The target is the transcriptional regulator MraZ from Acetobacteraceae.

Target sequence: MGHFIGTHQNKLDAKGRVSVPASFRSVLKKMSHAGEGALVAPVILRPSIKYPCIEGWTELGFEALSAPLANYDQFSAEHDDFVMALFGDATPMETDKEGRILLPADLITYAGLTDMVAFIGNDKFFQIWEPAAGVRRLAEARERVNAAKLTLRAGGAA

Starting binder sequence: MSVEERLDEIAARELAKVDDPFHREKIRRLLKLFKRYVRRVEASGSPEAPEVAEQLLEMFAILLSH

Here is the predicted structure of the unmutated complex.
Amino acid sequence: MGHFIGTHQNKLDAKGRVSVPASFRSVLKKMSHAGEGALVAPVILRPSIKYPCIEGWTELGFEALSAPLANYDQFSAEHDDFVMALFGDATPMETDKEGRILLPADLITYAGLTDMVAFIGNDKFFQIWEPAAGVRRLAEARERVNAAKLTLRAGGAA
Amino acid sequence: MSVEERLDEIAARELAKVDDPFHREKIRRLLKLFKRYVRRVEASGSPEAPEVAEQLLEMFAILLSH
């Protein structure tokens, strides 16, 4: 089973290309129709709902996420609008043979990327962050976990 | 708890975590979108509607997951 783990920094070149970490490429290939032997790794990029970052999804993971939509056409004349509102900003692509992806300009702007990016694994998907913003997000997440543990200890006395 | 109430609960939990007004509005728009579609599914009378509503709830949770 493939998991995106760890934090990796790479340069974003002037054309908008960035190398995807080798371990992330392995997961992308494993979780694709072509499988581990593929020369290129399919990925779906989309803007995050919660954060100023880009989400990277595996081919099979995104298909599993979106599969219920294929079954819903009987329920709404709004089905097309729902699909468009939900996934119209998602961009499928592949790495090149050297393991790079071309980030769409609108996603570069969305995430505030310039010359460097941070790839952050989130188990079933990954995120691409401006590096300083990524560091702040990781620190914030750690702080919330610590606060939740303190709240549980205080509530447990009841 | 209804699927709609469960959608509200997930969104409220995420809104407590997200400070940025732009992304808070994105969460609210996503919630509105899913509630509308769940209402249509539940109003359909289809015997499959409860399962479809649960699938939509799961999709919402995954989209807002970390």
């Amino acid at each position: 089973m493939g998991h995106f783990i760890g934090t990796h920094q790479n340069k974003l070149d002037a054309k908008g290309r960035v190398s995807v970490p080798a371990s992330f490429r392995s997961v992308l290939k494993k979780m694709s129709h072509a499988g581990e032997g593929a020369l290129v790794a399919p990925v779906i990029l989309r803007p995050s709902i919660k954060y100023p970052c880009i989400e990277g999804w595996t081919e099979l993971g995104f298909e599993a996420l979106s599969a219920p939509l294929a079954n819903y056409d009987q329920f709404s004349a709004e089905h097309d609008d729902f699909v468009m509102a939900l996934f119209g900003d998602a961009t499928p692509m592949e790495t090149d043979k050297e393991g790079r992806i071309l980030l769409p300009a609108d996603l570069i702007t969305y995430a505030g990327l310039t010359d460097m990016v941070a790839f952050i694994g989130n188990d079933k998907f990954f995120q691409i962050w401006e590096p300083a913003a990524g560091v702040r997000r990781l620190a914030e997440a750690r702080e919330r976990v610590n606060a939740a543990k303190l709240t549980l200890r205080a509530g447990g006395a009841a | 708890m209804s699927v709609e109430e469960r959608l509200d609960e997930i969104a409220a939990r995420e809104l407590a975590k997200v400070d940025d007004p732009f992304h808070r509005e994105k969460i609210r728009r996503l919630l509105k979108l899913f509630k509308r579609y769940v209402r249509r599914v539940e109003a359909s009378g289809s015997p499959e509607a409860p399962e479809v509503a649960e699938q939509l709830l799961e999709m919402f949770a995954i989209l807002l997951s970390h």

Nothing here was measured: all structures and outcomes are computed predictions.

## Candidate 1: H23→K

H23→K, in the binder's second helix, came out far behind the starting design in the prediction. The histidine had rested against target K50, Y51 and P52, with hydrogen bonds to Y110 and the Y51 backbone. With lysine, the binder could not be placed reliably. A flexible cation probably cannot reproduce the ring's geometry and may be repelled by target K50. The starting design remained the template, the best design so far and the basis for further edits.

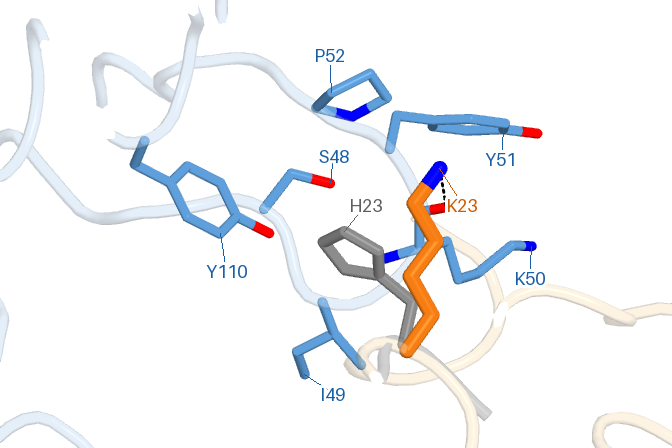
H23→K near target K50, Y51, P52 and Y110, with the old side chain gray, the new one orange and target residues blue. The close-ups each come from a single predicted structure, whose polar contacts are dashed; the text goes by what most predictions agree on, which may be fewer bonds.

## Candidate 2: E48→Q

With E48→Q, in the third helix, the candidate finished about level with the template. The glutamate had no stable target contact, and the glutamine only grazed target Y72. Removing a charge at the margin seemed to matter little, and the edit was not kept.

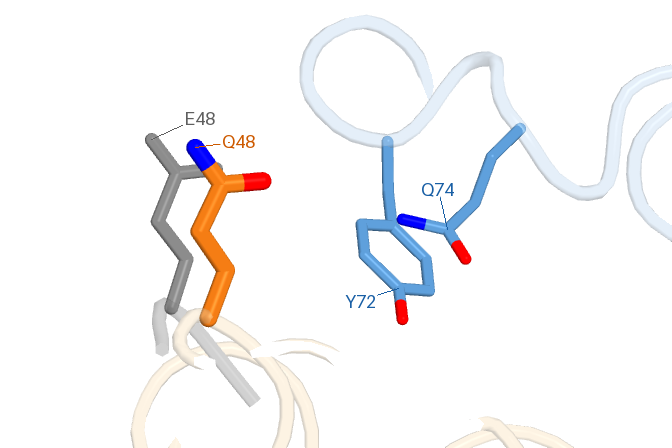
E48→Q beside target Y72 and Q74.

## Candidate 3: E14→Q + H66→G

E14→Q + H66→G came out ahead in the prediction. In the first helix, Q14 stayed against target K50, trading a salt bridge for a hydrogen bond. At the binder's C-terminus, histidine had only brushed target K50, N122, F125 and R137, whereas glycine made a backbone hydrogen bond to R137. Glycine's flexibility may have let the chain end settle, though either edit could have supplied the gain. This candidate became the template.

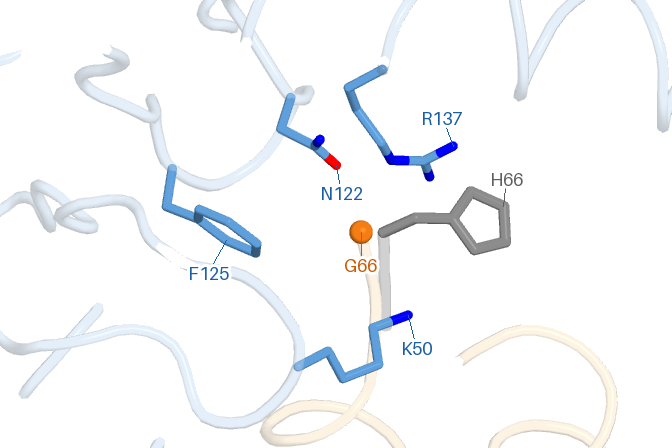
H66→G with target K50, N122, F125 and R137.

## Candidate 4: E58→D

The third-helix edit E58→D left the prediction essentially unchanged. Neither acid made lasting contact with the target, so shortening the side chain while keeping its charge presumably had little to disturb. The template kept E58.

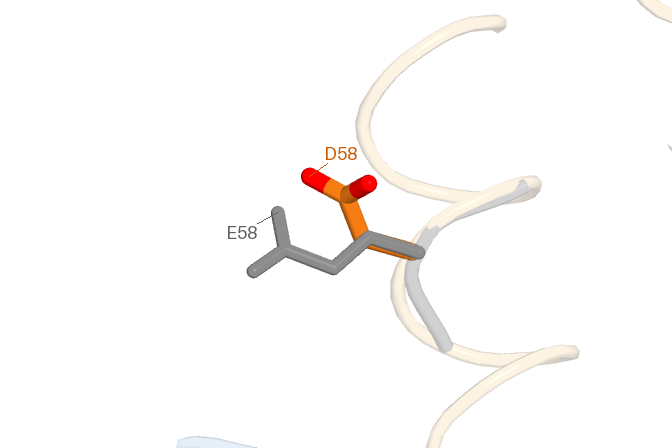
E58→D, with no target residue near enough to be drawn.

## Candidate 5: L30→R + Q55→M

The pair L30→R + Q55→M fell far behind and was dropped. Binder L30, in the second helix, had lain against target I49, and Q55, in the third, against target P68. The variant had no trustworthy placement from which to read new contacts. A charge beside the hydrophobic target I49 is a plausible cause, but the methionine cannot be excluded.

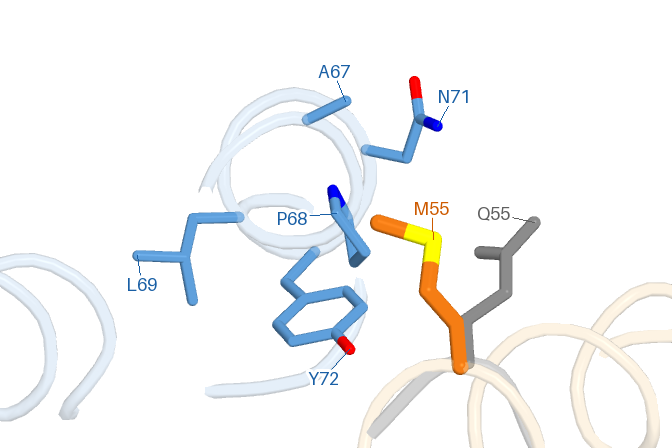
Q55→M, overlaid on the earlier design's pose, near target P68, L69, N71 and Y72.

## Candidate 6: E48→Q

Made on the template carrying Q14 and G66, E48→Q came out roughly even. Here the glutamate skimmed target Q74, while the glutamine found no steady partner. Such faint, shifting contacts suggest a position that contributes little, and the template stood.

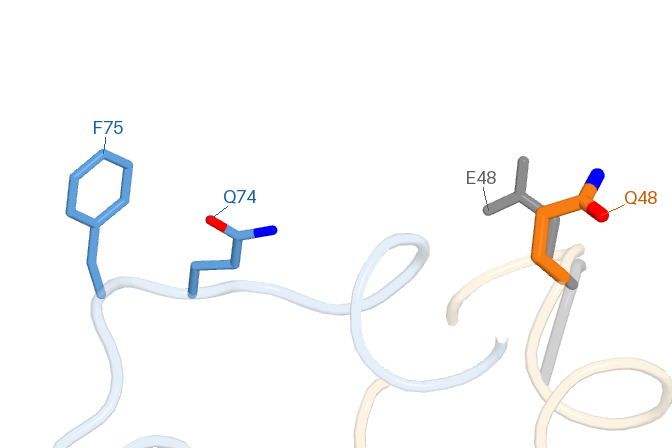
E48→Q near target Q74 and F75.

## Candidate 7: V41→D

V41→D, late in the second helix, put the candidate behind the template. Valine had sat against target F75; aspartate barely reached target Y72. Binder M59 picked up a contact with target F87, without making up the loss. This aromatic patch probably suits a small hydrophobic group better than a carboxylate, which is costly to strip of water. V41 stayed.

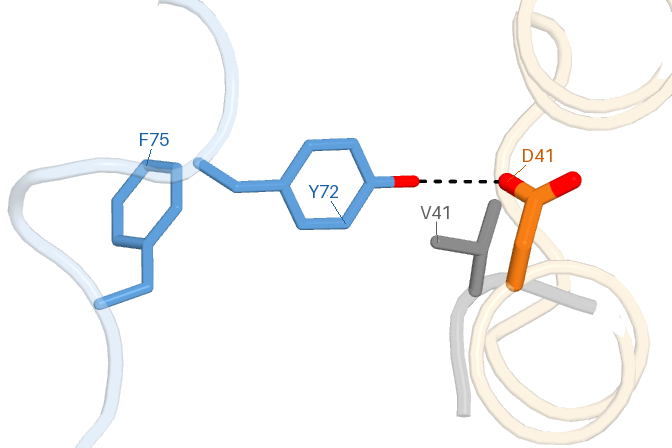
V41→D with target Y72 and F75.

## Candidate 8: Q14→I + A49→L

The prediction placed Q14→I + A49→L behind, and neither edit was kept. Isoleucine still touched target K50 but could not make the glutamine's hydrogen bond. Binder position 49, in the third helix, had no steady target contact before or after. Elsewhere, binder Y37 gained contact with target E78, and binder D19 came close to the similarly charged target E140. The lost hydrogen bond and that repulsion may both have counted.

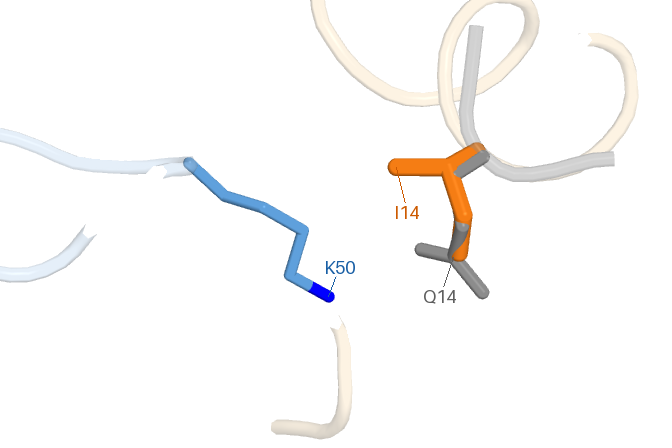
Q14→I next to target K50.

## Candidate 9: L30→N + Y37→E

L30→N + Y37→E, both in the second helix, moved the design ahead in the prediction. Asparagine kept the leucine's contact with target I49. Tyrosine had lain against target S76, H79 and F82, hydrogen bonding to H79; glutamate retained F82 and instead met target Y72, accepting a hydrogen bond.

Nearby, binder R40 reached target H79, binder V41 met target Y72, and binder Q55 hydrogen bonded to target N71. A better fit around the target's Y72 loop could explain the gain, though it belongs to the pair. Both edits entered the template.

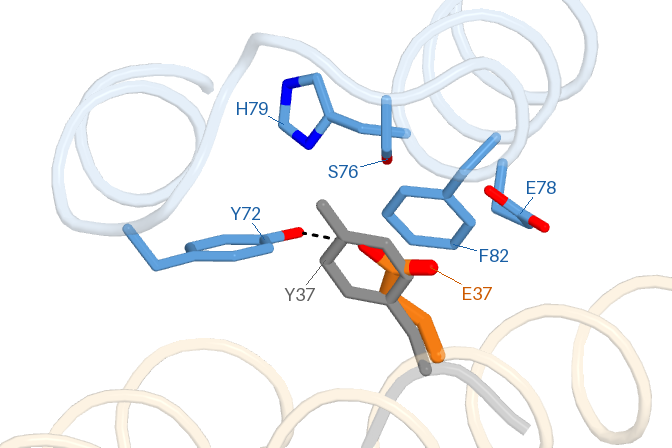
Y37→E among target Y72, S76, E78, H79 and F82.

## Candidate 10: N30→D + E37→D

N30→D + E37→D landed far behind, leaving the template as it was. Binder N30 had contacted target I49, and binder E37 had reached target Y72 and F82; the variant gave no dependable arrangement. Both edits look conservative, but one sets a charge beside a hydrophobic side chain, and the other may leave the carboxylate too short to hydrogen bond with Y72.

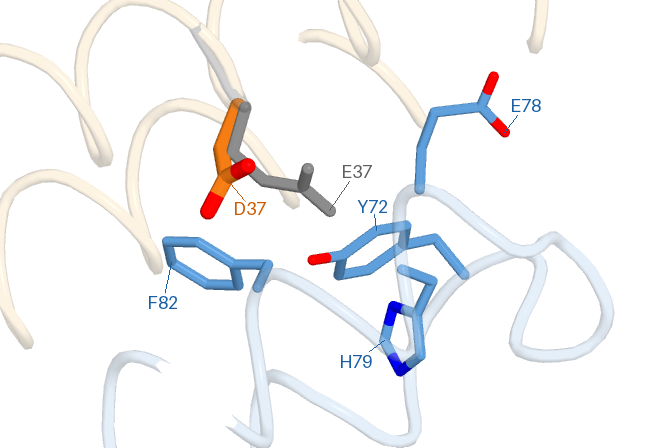
E37→D, overlaid on the earlier design's pose, with target Y72, E78, H79 and F82.

## Candidate 11: L33→G + G66→N

With L33→G + G66→N, the candidate trailed by a wide margin and was set aside. Binder L33, midway along the second helix, had covered target F82 and A85, while glycine scarcely reached F82. The terminal asparagine hydrogen bonded to target K50 in place of R137, and binder L64 also leaned on K50. Lost hydrophobic cover, a helix loosened by glycine or the redirected terminus could each have contributed.

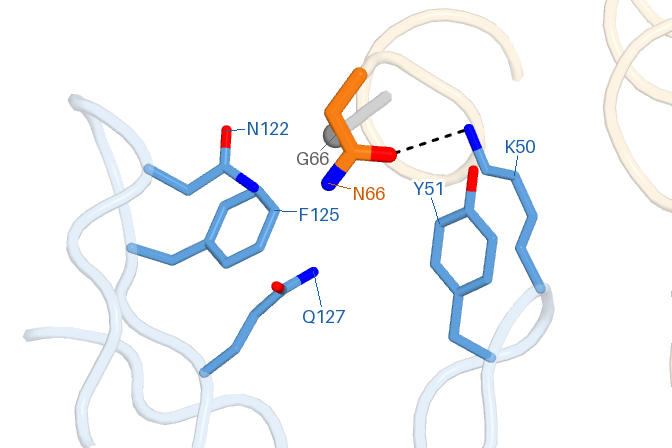
G66→N near target K50, Y51, N122, F125 and Q127.

## Candidate 12: K17→I

K17→I, at the end of the first helix, came out ahead and was carried into the template. The lysine had touched target R144 and made a backbone hydrogen bond to it, but also sat near the positive target K50. Isoleucine kept the packing against R144 without that bond, and binder R40 lost contact with target H79. Since the prediction improved despite these losses, relief of charge repulsion is the likeliest reason.

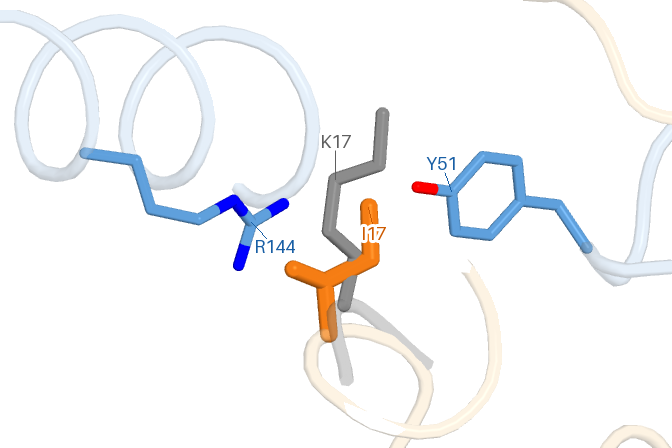
K17→I beside target Y51 and R144.

## Candidate 13: E37→I + L63→A

E37→I + L63→A ended far behind the template. Isoleucine contacted target E78 and F82 but gave up the hydrogen bond to target Y72. In the third helix, L63 had nestled among target I49, L65 and L86, whereas alanine only grazed target I49 and E55.

Binder L33, F34 and V41 lost their contacts with target F82, L86 and Y72, respectively. New contacts, including a salt bridge from binder R40 to target D81, did not compensate. The hydrophobic centre appeared to have loosened, and both edits were discarded.

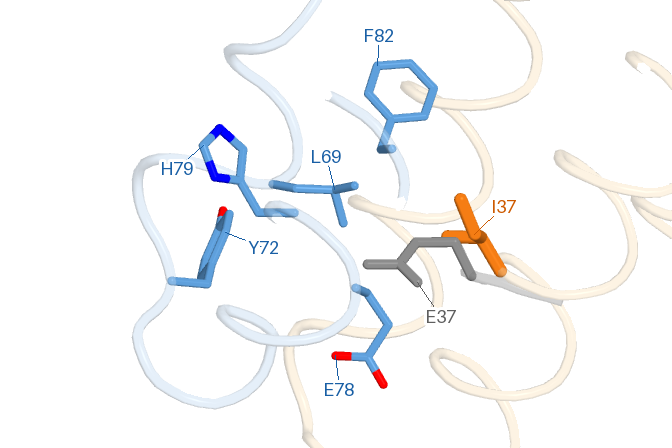
E37→I with target L69, Y72, E78, H79 and F82.

## Candidate 14: E37→Y + G66→Q

The combination E37→Y + G66→Q came out far behind in the prediction. The restored tyrosine lay against target E78 and F82, without the hydrogen bond to Y72. Glutamine touched target R137 but lacked glycine's backbone bond to it. Binder V52 and Q55 also let go of target N71. With polar anchors lost at both edited sites, the blame could not be divided. The template kept E37 and G66.

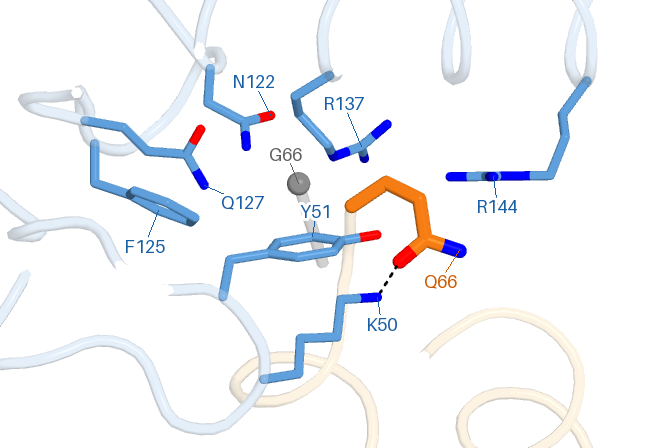
G66→Q near target K50, N122, F125, R137 and R144.

## Candidate 15: N30→W + R40→N

N30→W + R40→N finished about level and was not adopted. Tryptophan extended the asparagine's contact with target I49 to A85 and L86. Further along the second helix, R40 had formed a salt bridge with target D73 and touched E78; N40 instead made a backbone hydrogen bond to target Q74.

Binder V18, R36 and E37 gained contacts, but binder L33 lost target F82 and A85, and binder F34 lost target L86. The large ring seems to have taken over surface that its neighbours already covered.

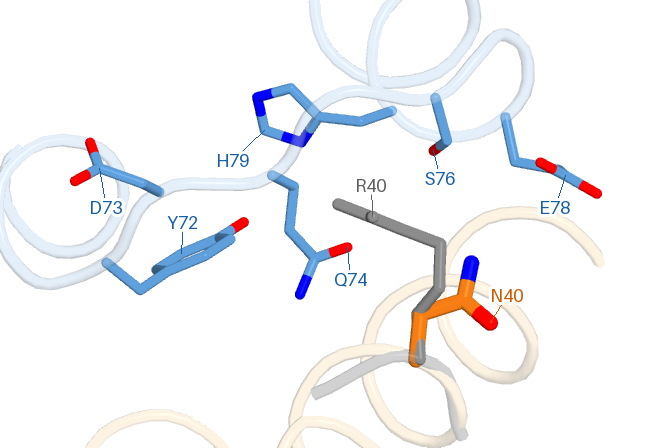
R40→N among target D73, Q74, S76, E78 and H79.

## Candidate 16: R40→F

R40→F left the candidate behind in the prediction. The ring rested on target Y72 and E78, but the salt bridge to target D73 was gone. Binder E37 no longer packed against Y72, and binder V52 and Q55 lost target N71. Candidate 15 had stayed level without the salt bridge, so disruption of these neighbours may have mattered as much as the charge. R40 was retained.

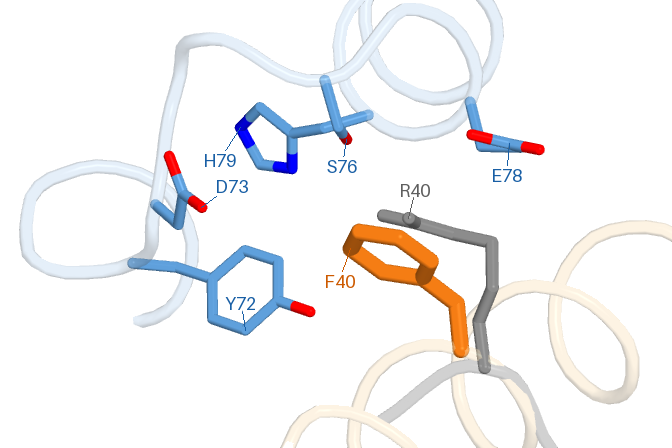
R40→F with target Y72, D73, S76, E78 and H79.

## Candidate 17: K26→H + Q55→G

The candidate carrying K26→H + Q55→G came out behind and was dropped. In the second helix, K26 had lain along target I49 and hydrogen bonded to target Y110 and the S48 backbone. The shorter histidine stayed on I49 and bonded to its backbone instead. Glycine lost the glutamine's hydrogen bond to target N71 and most of its contact with target P68. Either loss, or a less stable third helix, could account for the result.

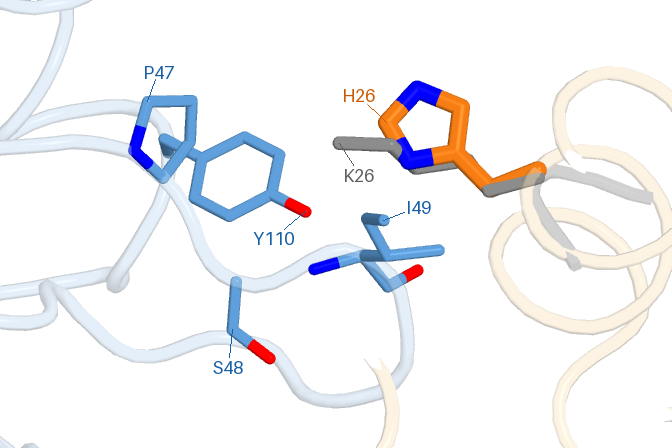
K26→H beside target P47, S48, I49 and Y110.

## Candidate 18: F34→W

F34→W, in the second helix, fell behind the template. Both rings contacted target F82 and L86, but with tryptophan, binder L63 lost target L86 and binder M59 lost target S66. Binder R40 gained contact with target H79 and a hydrogen bond to the target D73 backbone. The bulkier ring probably nudged the third helix away from the target. F34 stayed.

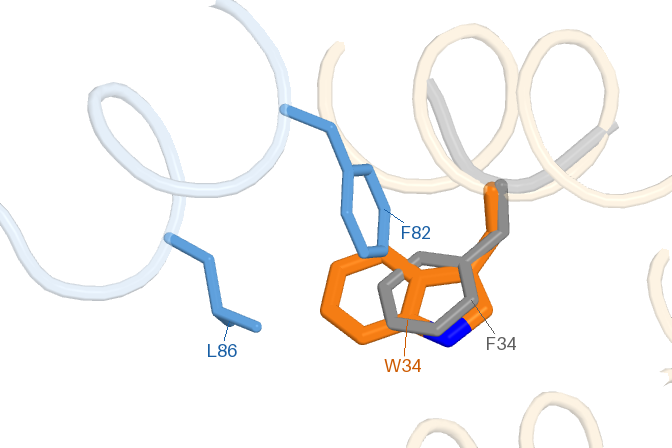
F34→W against target F82 and L86.

## Candidate 19: E37→R + V52→I

E37→R + V52→I came out far behind, and the template was kept. Binder E37 had engaged target Y72 and F82, while V52, in the third helix, had touched target N71 and Y72. No convincing complex emerged for the variant. Arginine cannot accept a hydrogen bond as glutamate does, and both larger side chains may have crowded target Y72, but there were no new contacts to confirm this.

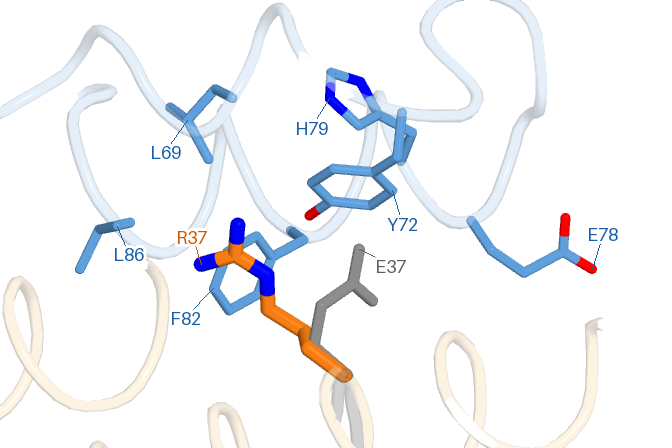
E37→R, overlaid on the earlier design's pose, near target Y72, E78, H79 and F82.

## The design and its target

The best design overall was candidate 12, carrying E14→Q + K17→I + L30→N + Y37→E + H66→G. It came out far ahead of the starting design in the prediction, with a confidently modelled interface.

Final binder sequence: MSVEERLDEIAARQLAIVDDPFHREKIRRNLKLFKREVRRVEASGSPEAPEVAEQLLEMFAILLSG

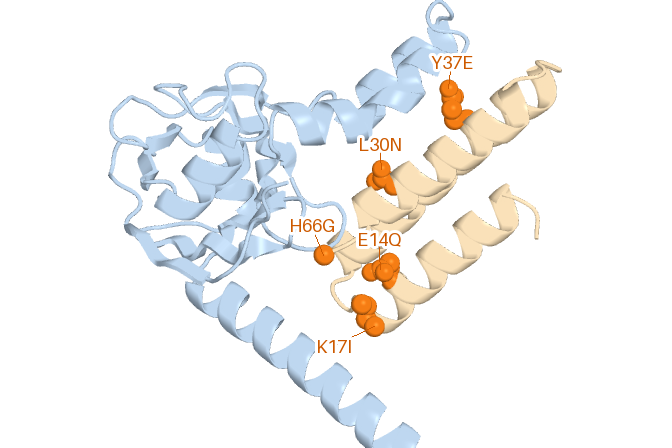
The whole final complex, with the target pale blue, the binder pale orange and side chains that differ from the start as orange spheres.

The predictions favor a closely fitted hydrophobic centre. Binder L33, F34 and L56 gather around target F82, while binder M59, I62, L63 and L64 cover the surface formed by target I49, W57, L65, L69 and L86. Size appears to matter both ways: enlarging binder F34 set the design back, as did pairs that shrank L33 or L63.

Around the target's K50 loop, they favor histidine at binder position 23 and probably lysine at 26, each hydrogen bonding to the loop backbone and target Y110. Near the basic target residues K50, R137 and R144, they favor uncharged binder residues: isoleucine over lysine at 17, the only gain traced to a single edit, and, on paired evidence, a hydrogen-bonding glutamine at 14 and glycine at 66.

Along target N71 to D73, the favored binder has glutamate at 37, arginine at 40, valines at 41 and 52, and glutamine at 55, although position 37 was never edited alone. Binder position 30 accommodated neutral residues of very different sizes, while both pairs that put a charge there fell far behind. The predictions argue against that charge, against lysine at 17 or 23, against aspartate at 41, and against added bulk at 34 or 40 that costs neighbouring residues their contacts.